Side-chain swaps in an antibody Fv designed against HspR

The target was HspR, a putative chaperone locus transcriptional regulator from Actinomycetes: MSPSDVDPAQGVYGISVAADLVGMDPQSLRAYERRGLLDPARTGGGTRRYSSDDLARLQRIGHLLAAGLNLAGIARVLELETENARLRAALELTQAADVKPPPRPDRPRATD

The starting binder was an antibody Fv: VH: QITLKESGPTLVKPTQTLTLTCTFSGFSLTPDGEMISWIRQPPGKALEWLASILGNDAKLYNPSLKSRLTVTKDTSKNQVVLTMTNMDPVDTATYYCARSETGYFDYWGQGTLVTVSS VL: DIQMTQSPSSLSTSVGDRVTITCRASQDIDDELAWYQQKPGKAPKLLIYDATSLQSGVASRFSGSGSGTDFTFTISSLQPEDVATYFCQQYDSLPWTFGQGTKLEIK

The two are predicted to dock like this:
């Protein structure tokens, strides 16, 4: 992988950098991990590494806290959001398999 | 073999701006979380972290000094530059650049002593 | 800012003795703590990271333990080349901060 290509799931940030980037304290990041809201990668030595996807998830947790949810509610919302994404991806694969390029102009359905 | 080396003036007058360059080899700053950091050590005193820059150009500054610090990089030259404004005799220290991934520093330059004196 | 307090400030002991140095953080830093060795006129050298992990190429007589706020650095059998100042560093929270150091000498 070239130095300019970073997988958004690849852990790159230490806890203090990740916390700073999302405007949280490190204790909160550890608390969310203990609660199952976040699962950062670990090095072979056990050091946490946060990915860009982890930062986005932390920002989402922050928005839900500001909306008045407690951590139990946030866990449920995040679980439902993950399942919704999975179902939409499965639907798109089904729709792609059923849709063939027409030999004549035919308008695809509007939803992705 | 990973090396880092600091360069810049060794004597600076009060109020002047200090510019230090860290030239490194044996690795490249990649978006994989590697960073170059500047740390200083006044004679006989504890080390103080100043600033860091990551391969994706994220910059971190010690809040107590943030208004005086700027860190930049030139990846084509394998260089990181620290600028510190309004120098004072209390800023007399050995300045190091060092490599880290998560916040601890596994490779250090030899350091350069900067004396701030009128 | 997290204050790192080391004890003792200096220590004089004999070759072959067990050396223990402590570091206390002003708040919980989990295991985000490193130990360094610094000889006069030289840059620091990383010995221990994540409180207990030995850096590659570092002698096995060096070890670290602890978590939370209380940490211990140990040299199991002091060697003449171990004369140096030792210090801890937390990297749990920005700004990253260092202990004042423990100067280790041989009697």
């Amino acid at each position: 992988m070239s130095p300019s290509d970073v997988d958004p799931a690849q852990g790159v940030y230490g806890i203090s950098v990740a916390a700073d980037l999302v405007g949280m304290d490190p204790q909160s990041l550890r608390a969310y991990e203990r609660r199952g809201l976040l699962d950062p990668a670990r090095t072979g030595g056990g050091t946490r590494r946060y990915s860009s996807d982890d930062l986005a998830r932390l920002q989402r947790i922050g928005h839900l806290l500001a909306a008045g949810l407690n951590l139990a509610g946030i866990a449920r919302v995040l679980e439902l959001e993950t399942e919704n994404a999975r179902l939409r991806a499965a639907l798109e694969l089904t729709q792609a398999a059923d849709v063939k390029p027409p030999p004549r102009p035919d308008r695809p359905r509007a939803t992705d | 073999q990973i090396t880092l080396k600091e360069s810049g003036p060794t004597l600076v007058k009060p109020t002047q701006t200090l510019t230090l360059t860290c030239t490194f080899s044996g690795f490249s700053l990649t978006p994989d979380g590697e960073m170059i950091s500047w740390i200083r050590q006044p004679p006989g005193k504890a080390l103080e972290w100043l600033a860091s820059i990551l391969g994706n150009d994220a910059k971190l500054y010690n809040p107590s000094l943030k208004s005086r610090l700027t860190v930049t990089k030139d990846t084509s030259k394998n260089q990181v530059v620290l600028t510190m404004t309004n120098m004072d005799p209390v800023d007399t220290a050995t300045y190091y650049c060092a490599r880290s991934e998560t916040g601890y520093f596994d490779y250090w330059g030899q350091g350069t002593l900067v004396t701030v004196s009128s | 800012d997290i204050q790192m307090t080391q004890s003792p400030s200096s220590l004089s002991t004999s070759v072959g003795d067990r050396v223990t140095i402590t570091c206390r953080a002003s708040q919980d830093i989990d295991d985000e703590l490193a130990w360094y060795q610094q000889k006069p006129g030289k840059a620091p050298k990383l010995l221990i990271y994540d409180a207990t992990s030995l850096q590659s190429g570092v002698a096995s007589r060096f070890s670290g333990s602890g978590s939370g706020t209380d940490f211990t650095f140990t040299i199991s059998s002091l060697q003449p080349e171990d004369v140096a100042t030792y210090f801890c560093q937390q990297y749990d929270s920005l700004p990253w901060t260092f202990g004042q150091g423990t100067k280790l000498e041989i009697k």

Binder residues are marked HC (heavy chain) or LC (light chain) and numbered sequentially along each chain; unmarked residues belong to the target. All structures and binding effects here were predicted, and none was measured.

The site centered on the stretch from Y13 to D20. LC W96 and LC Y91 hydrogen-bonded to S16, while LC W96, LC L94 and HC L60 together covered S16, V17 and D20. Around this patch, R30, R48 and R49 formed salt bridges with LC D92, LC D30 and HC E101, respectively. Each candidate was built on the working design, the best sequence so far, and replaced it only by ranking higher.

Candidate 1, with HC L60T and LC S93H, was predicted to be neutral. The shorter threonine kept the leucine's contact with V17 but not with D20. The histidine lay against P26 and hydrogen-bonded to D25, where serine had offered little, so gain and loss may have canceled.

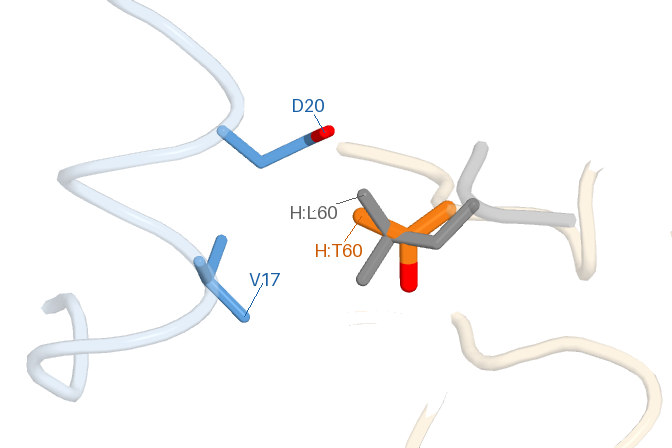
HC L60T is shown near V17 and D20, with the old side chain gray, the new one orange and target residues blue. The close-ups each come from a single predicted structure, whose polar contacts are dashed; some don't hold up in repeat predictions, and the text doesn't count them.

Candidate 2 paired HC L60R with LC W96L and ranked lower. Arginine left V17, reached L21 and formed a salt bridge with D20. Leucine lacked the indole's hydrogen bond to S16 and its broad packing surface, and the LC Y91 bond to S16 also disappeared. Those losses probably outweighed the new charge pair.

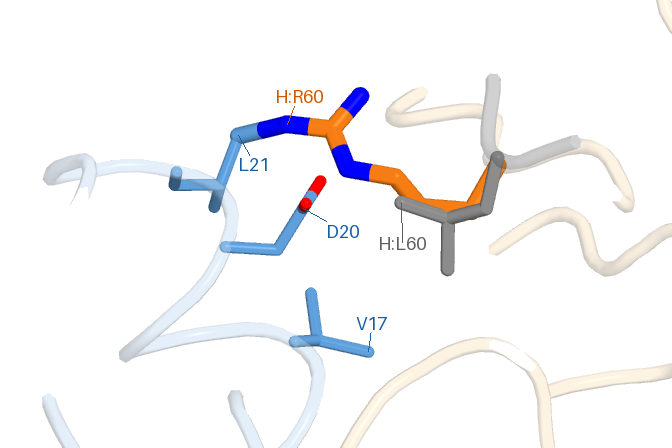
HC L60R is shown with target V17, D20 and L21.

With HC G33E and LC D30F, candidate 3 ranked far lower. It could not be placed reliably, so its contacts were unknown. Phenylalanine could not have kept the aspartate's salt bridge to R48, and glutamate added bulk and charge where glycine had skimmed V12. Either could have been responsible.

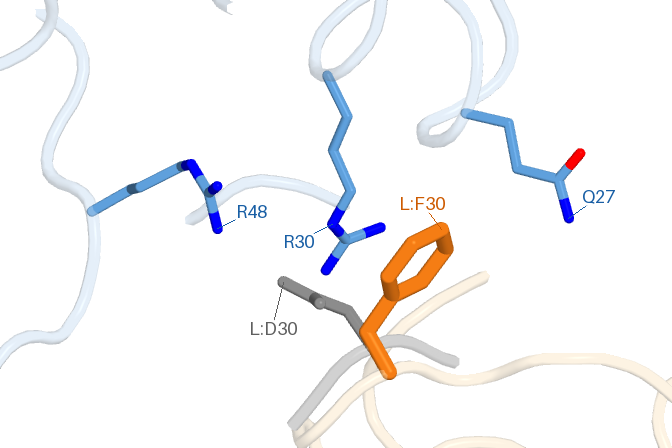
LC D30F is shown with target Q27, R30 and R48.

Candidate 4, carrying HC P31M and LC L94R, was predicted to impair binding severely. No dependable arrangement emerged. The proline had rested on V6 and the leucine on S16 and D20, and longer, more flexible side chains may have fitted these places poorly.

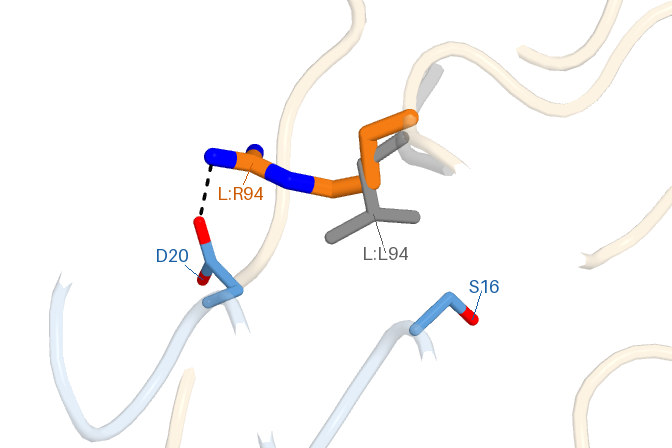
LC L94R is shown with target S16 and D20.

Candidate 5 introduced LC D50I and LC D92S, and the modelled interaction got stronger. Isoleucine exchanged a hydrogen bond to T47 for packing on G46 and T47. Serine held R30 by a hydrogen bond instead of a salt bridge, while R30 gained a salt bridge with LC E32 and a backbone hydrogen bond with LC D28. HC D32 gained a backbone bond with R49. This wider network may have supplied the benefit, and both swaps entered the working design.

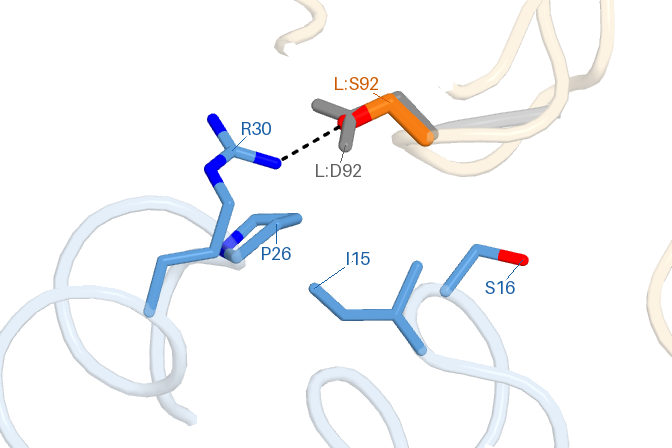
LC D92S is shown with target I15, S16, P26 and R30.

In candidate 6, LC S53Q and LC S93I were predicted to be deleterious. Glutamine only brushed G45 and isoleucine sat against P26, much as the serines had. Beyond loss of the LC D28 bond to R30, the contacts offered little explanation.

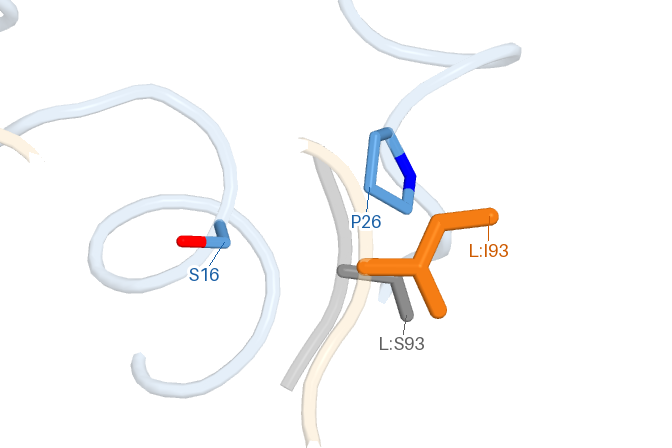
LC S93I is shown with target S16 and P26.

Candidate 7 combined HC Y104P with the reversions LC I50D and LC S92D and ranked about level. The aspartates recovered their bonds to T47 and R30, while LC D28 and LC E32 lost their links to the arginines. Proline gave up only a marginal T47 contact. The contacts did not explain why undoing the earlier gain cost nothing here, and the working design stayed unchanged.

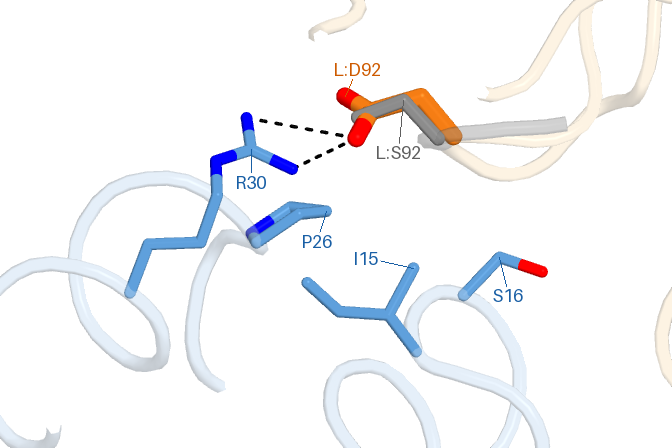
LC S92D is shown with target I15, S16, P26 and R30.

Candidate 8 carried HC G33D and LC I50D, and the modelled interaction got weaker. LC D50 again traded packing for a hydrogen bond to T47. HC D33 found no steady partner, HC D32 and HC T102 both left R49, and LC D28 released R30. New packing of HC E101 on R49 apparently did not compensate.

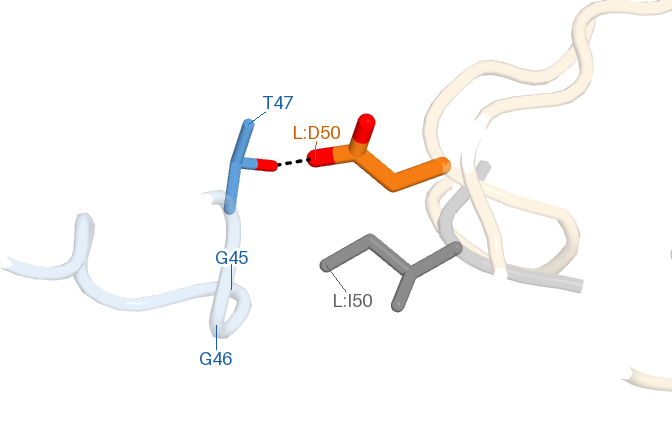
LC I50D is shown with target G45, G46 and T47.

HC D32Q and LC D28Y left candidate 9 ranked about the same, and were not kept. The backbone hydrogen bonds with R49 and R30 disappeared, but the tyrosine lay against Q27 and R30. Its broad ring may have made up the difference.

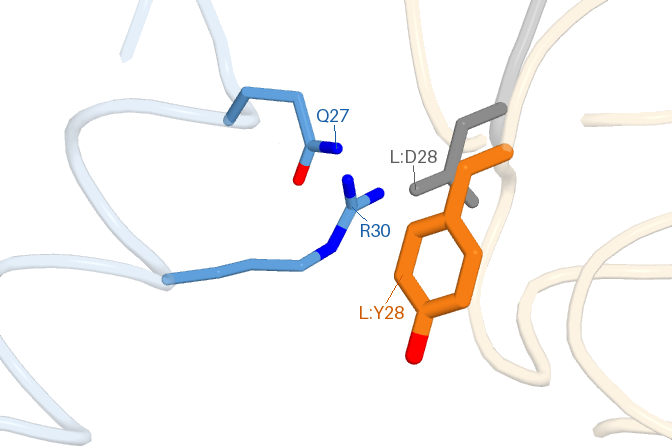
LC D28Y is shown with target Q27 and R30.

Candidate 10, with HC Y104F, LC E32D and LC S92R, was predicted to be strongly deleterious. Its placement was too uncertain to assign contacts. The shorter acid may have failed to reach I15, R30 and R48, and arginine put positive charge where serine had bonded to R30. The replaced tyrosine had only grazed T47.

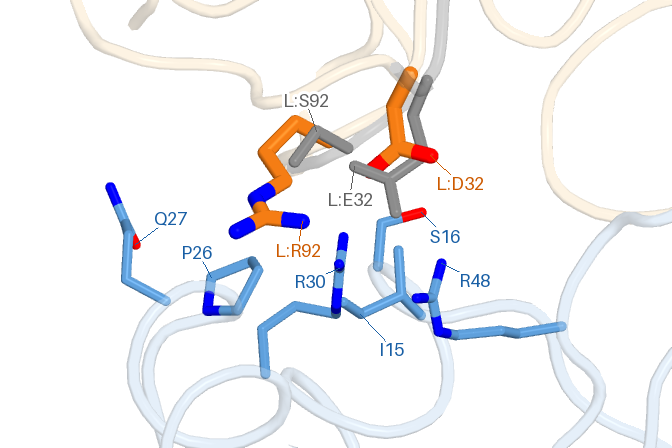
LC S92R and LC E32D are shown with target I15, S16, P26, Q27, R30 and R48.

Candidate 11 brought together HC G33Y, HC L60K and LC L94Q and ranked far lower. It too lacked a trustworthy pose. Polar side chains replaced the leucines covering S16, V17 and D20, and a large ring replaced glycine, so lost packing and crowding were both plausible causes.

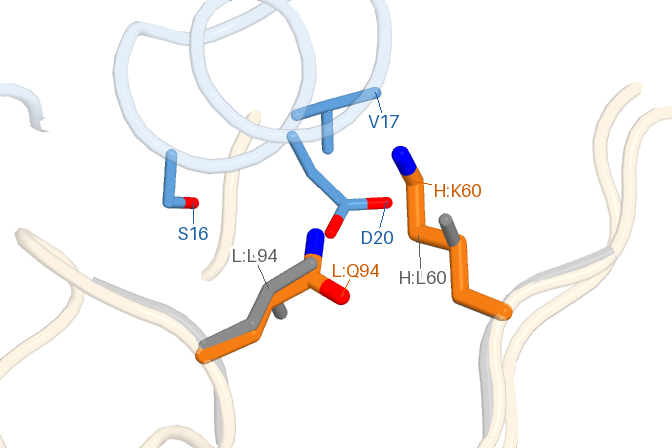
LC L94Q and HC L60K are shown with target S16, V17 and D20, with the variant laid onto the earlier design's pose.

In candidate 12, HC P31Y and HC G33L were predicted to impair binding. Leucine made fuller contact with V12 than glycine had, but tyrosine lost the proline's hold on V6 and scarcely reached M1. HC D32 and HC T102 also lost R49, suggesting that the added bulk disturbed neighboring contacts.

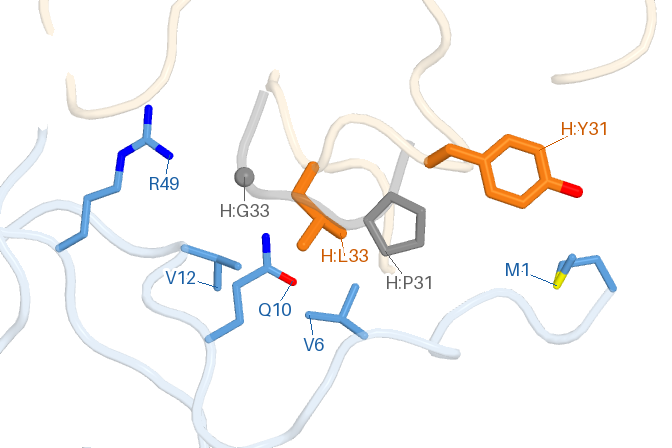
HC G33L and HC P31Y are shown with target M1, V6, Q10, V12 and R49.

Candidate 13, with LC I50Y and LC W96N, ranked lower. Tyrosine kept the packing on G46 and T47 and added hydrogen bonds to R42 and the G46 backbone. Asparagine, however, hardly met S16, and the LC Y91 bond vanished as in candidate 2. Removing the tryptophan was the likelier cause, although neither candidate tested it alone.

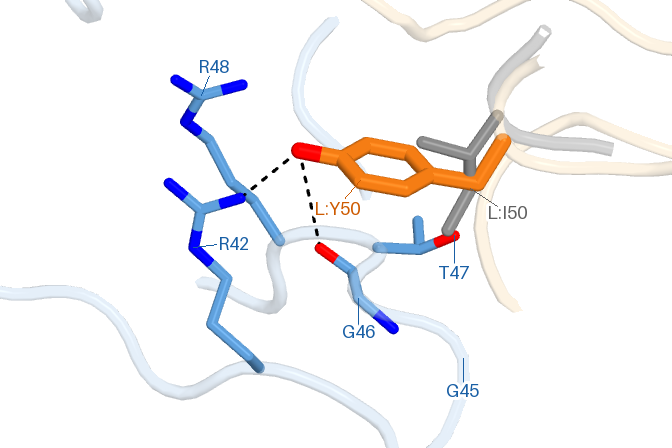
LC I50Y is shown with target R42 and G45 through R48.

Candidate 14 contained HC L60V and LC E32W, and the modelled interaction got much weaker. Valine touched D20 instead of V17. Tryptophan spread over G14, I15 and R48 but could not replace the glutamate's salt bridges, and LC S92 lost its bond to R30. A new salt bridge from LC D28 to R30 seemed insufficient to offset this.

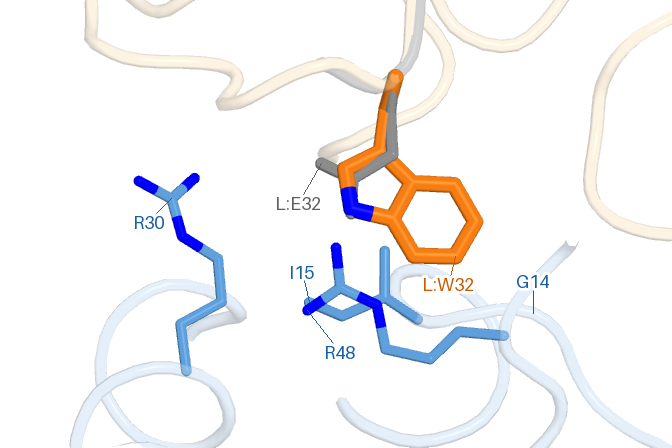
LC E32W is shown with target G14, I15, R30 and R48.

HC P31D and LC L94Y, in candidate 15, were predicted to be deleterious. Aspartate kept the proline's V6 contact but brought negative charge close to D5. Tyrosine covered S16 and D20 as leucine had. Repulsion was the more visible liability, though the larger ring could also have contributed.

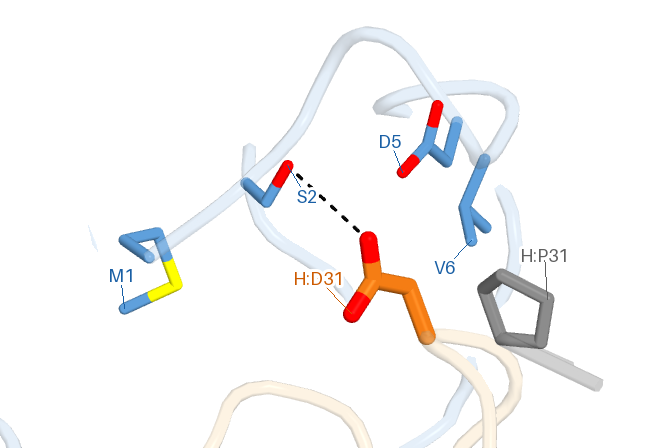
HC P31D is shown with target M1, S2, D5 and V6.

Candidate 16 combined HC D32P, HC G33N and LC I50D and was predicted to improve binding. The pose shifted. Proline gave up the aspartate's R49 bond and settled on V6, while asparagine lay against V12 and Y13 and hydrogen-bonded to the V12 backbone. LC D50 kept contact with T47 and paired with R49 as HC E101 lost that salt bridge. Candidate 8 had also carried LC I50D, so the difference lay in the HC swaps, perhaps because an amide can donate a hydrogen bond that a carboxylate cannot, or because proline stiffened the loop. All three swaps joined the working design.

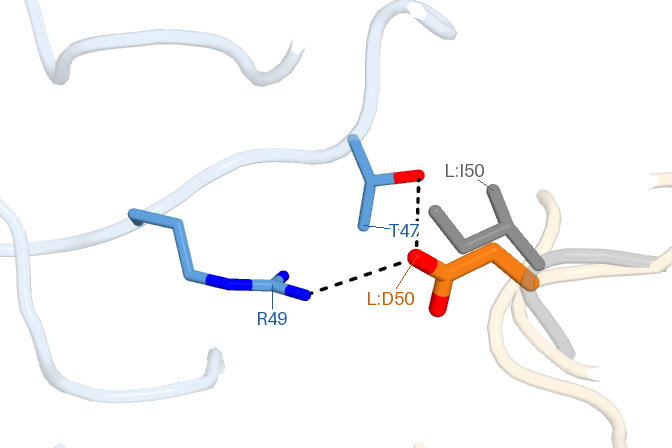
LC I50D is shown with target T47 and R49, with the old binder laid onto the new pose.

With LC D31K and LC S92D, candidate 17 ranked higher. Lysine reached the G45 backbone, whereas the aspartate had bonded to T47. LC D92 turned the hydrogen bond with R30 back into a salt bridge, and LC D50 left R49 and bonded to T43. Lysine's reach and the restored charge pair may both have helped, and both swaps were carried forward.

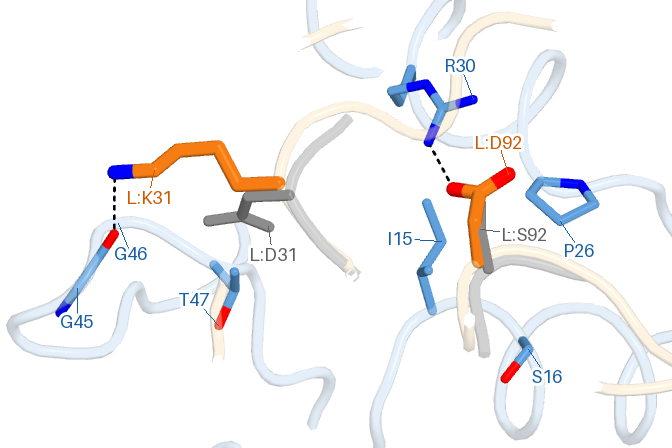
LC S92D and LC D31K are shown with target residues including R30, G45 and T47.

Candidate 18, with HC L60E and LC S93F, was predicted to impair binding greatly. Glutamate placed a negative charge beside D20, where leucine had packed, while phenylalanine gained contact with P26 and Q27. The pose moved, and HC N33 and LC K31 lost their bonds to the target backbone. Repulsion or the ring's bulk could have driven that movement.

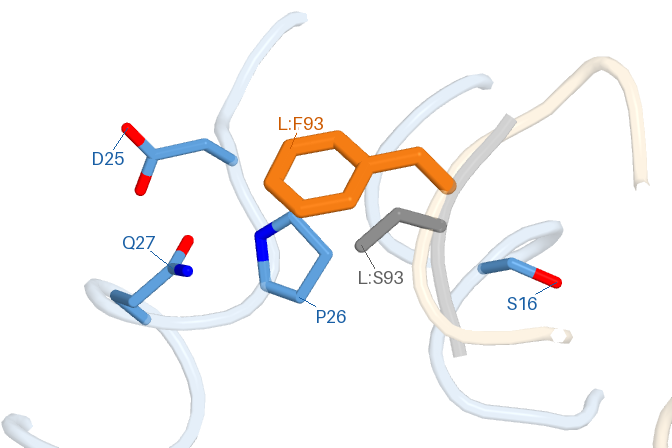
LC S93F is shown with target S16, D25, P26 and Q27.

Candidate 17 was the best overall and ranked far higher than the start, with moderate confidence in its predicted interface. After the reversions, it differed from the start only by HC D32P, HC G33N and LC D31K.

Its sequence was: VH: QITLKESGPTLVKPTQTLTLTCTFSGFSLTPPNEMISWIRQPPGKALEWLASILGNDAKLYNPSLKSRLTVTKDTSKNQVVLTMTNMDPVDTATYYCARSETGYFDYWGQGTLVTVSS VL: DIQMTQSPSSLSTSVGDRVTITCRASQDIDKELAWYQQKPGKAPKLLIYDATSLQSGVASRFSGSGSGTDFTFTISSLQPEDVATYFCQQYDSLPWTFGQGTKLEIK

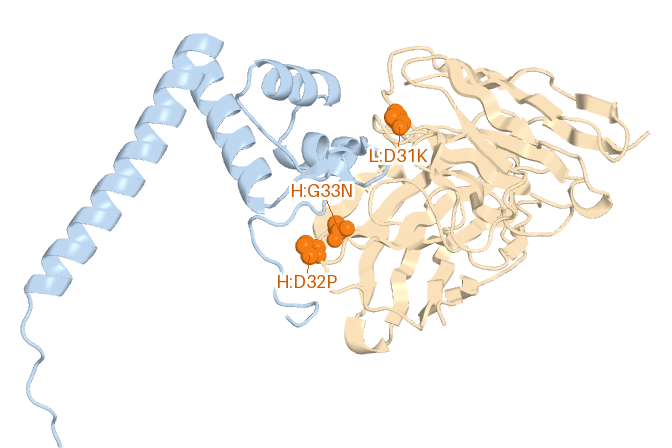
The whole final complex is shown with the target pale blue, the binder pale orange and side chains that differ from the start as orange spheres.

The predictions favored a largely nonpolar cover over S16, V17 and D20, built from LC W96, LC L94 and HC L60, with the indole and LC Y91 hydrogen-bonding to S16. Around it they favored acids facing the arginines: LC D92 for R30, LC D30 for R48 and HC E101 for R49, with LC E32 against I15 and T47. At the edges they favored prolines near V6, hydrogen-bond donors such as HC N33 and LC K31 for exposed backbone, and LC D50 for T43 and T47.

Because swaps always came in groups, the cautions remained inferences. The predictions disfavored candidates that shrank LC W96, replaced LC L94, LC D30 or LC E32, put an acid or a bulky side chain at HC position 33, or brought a like charge toward D5, D20 or R30.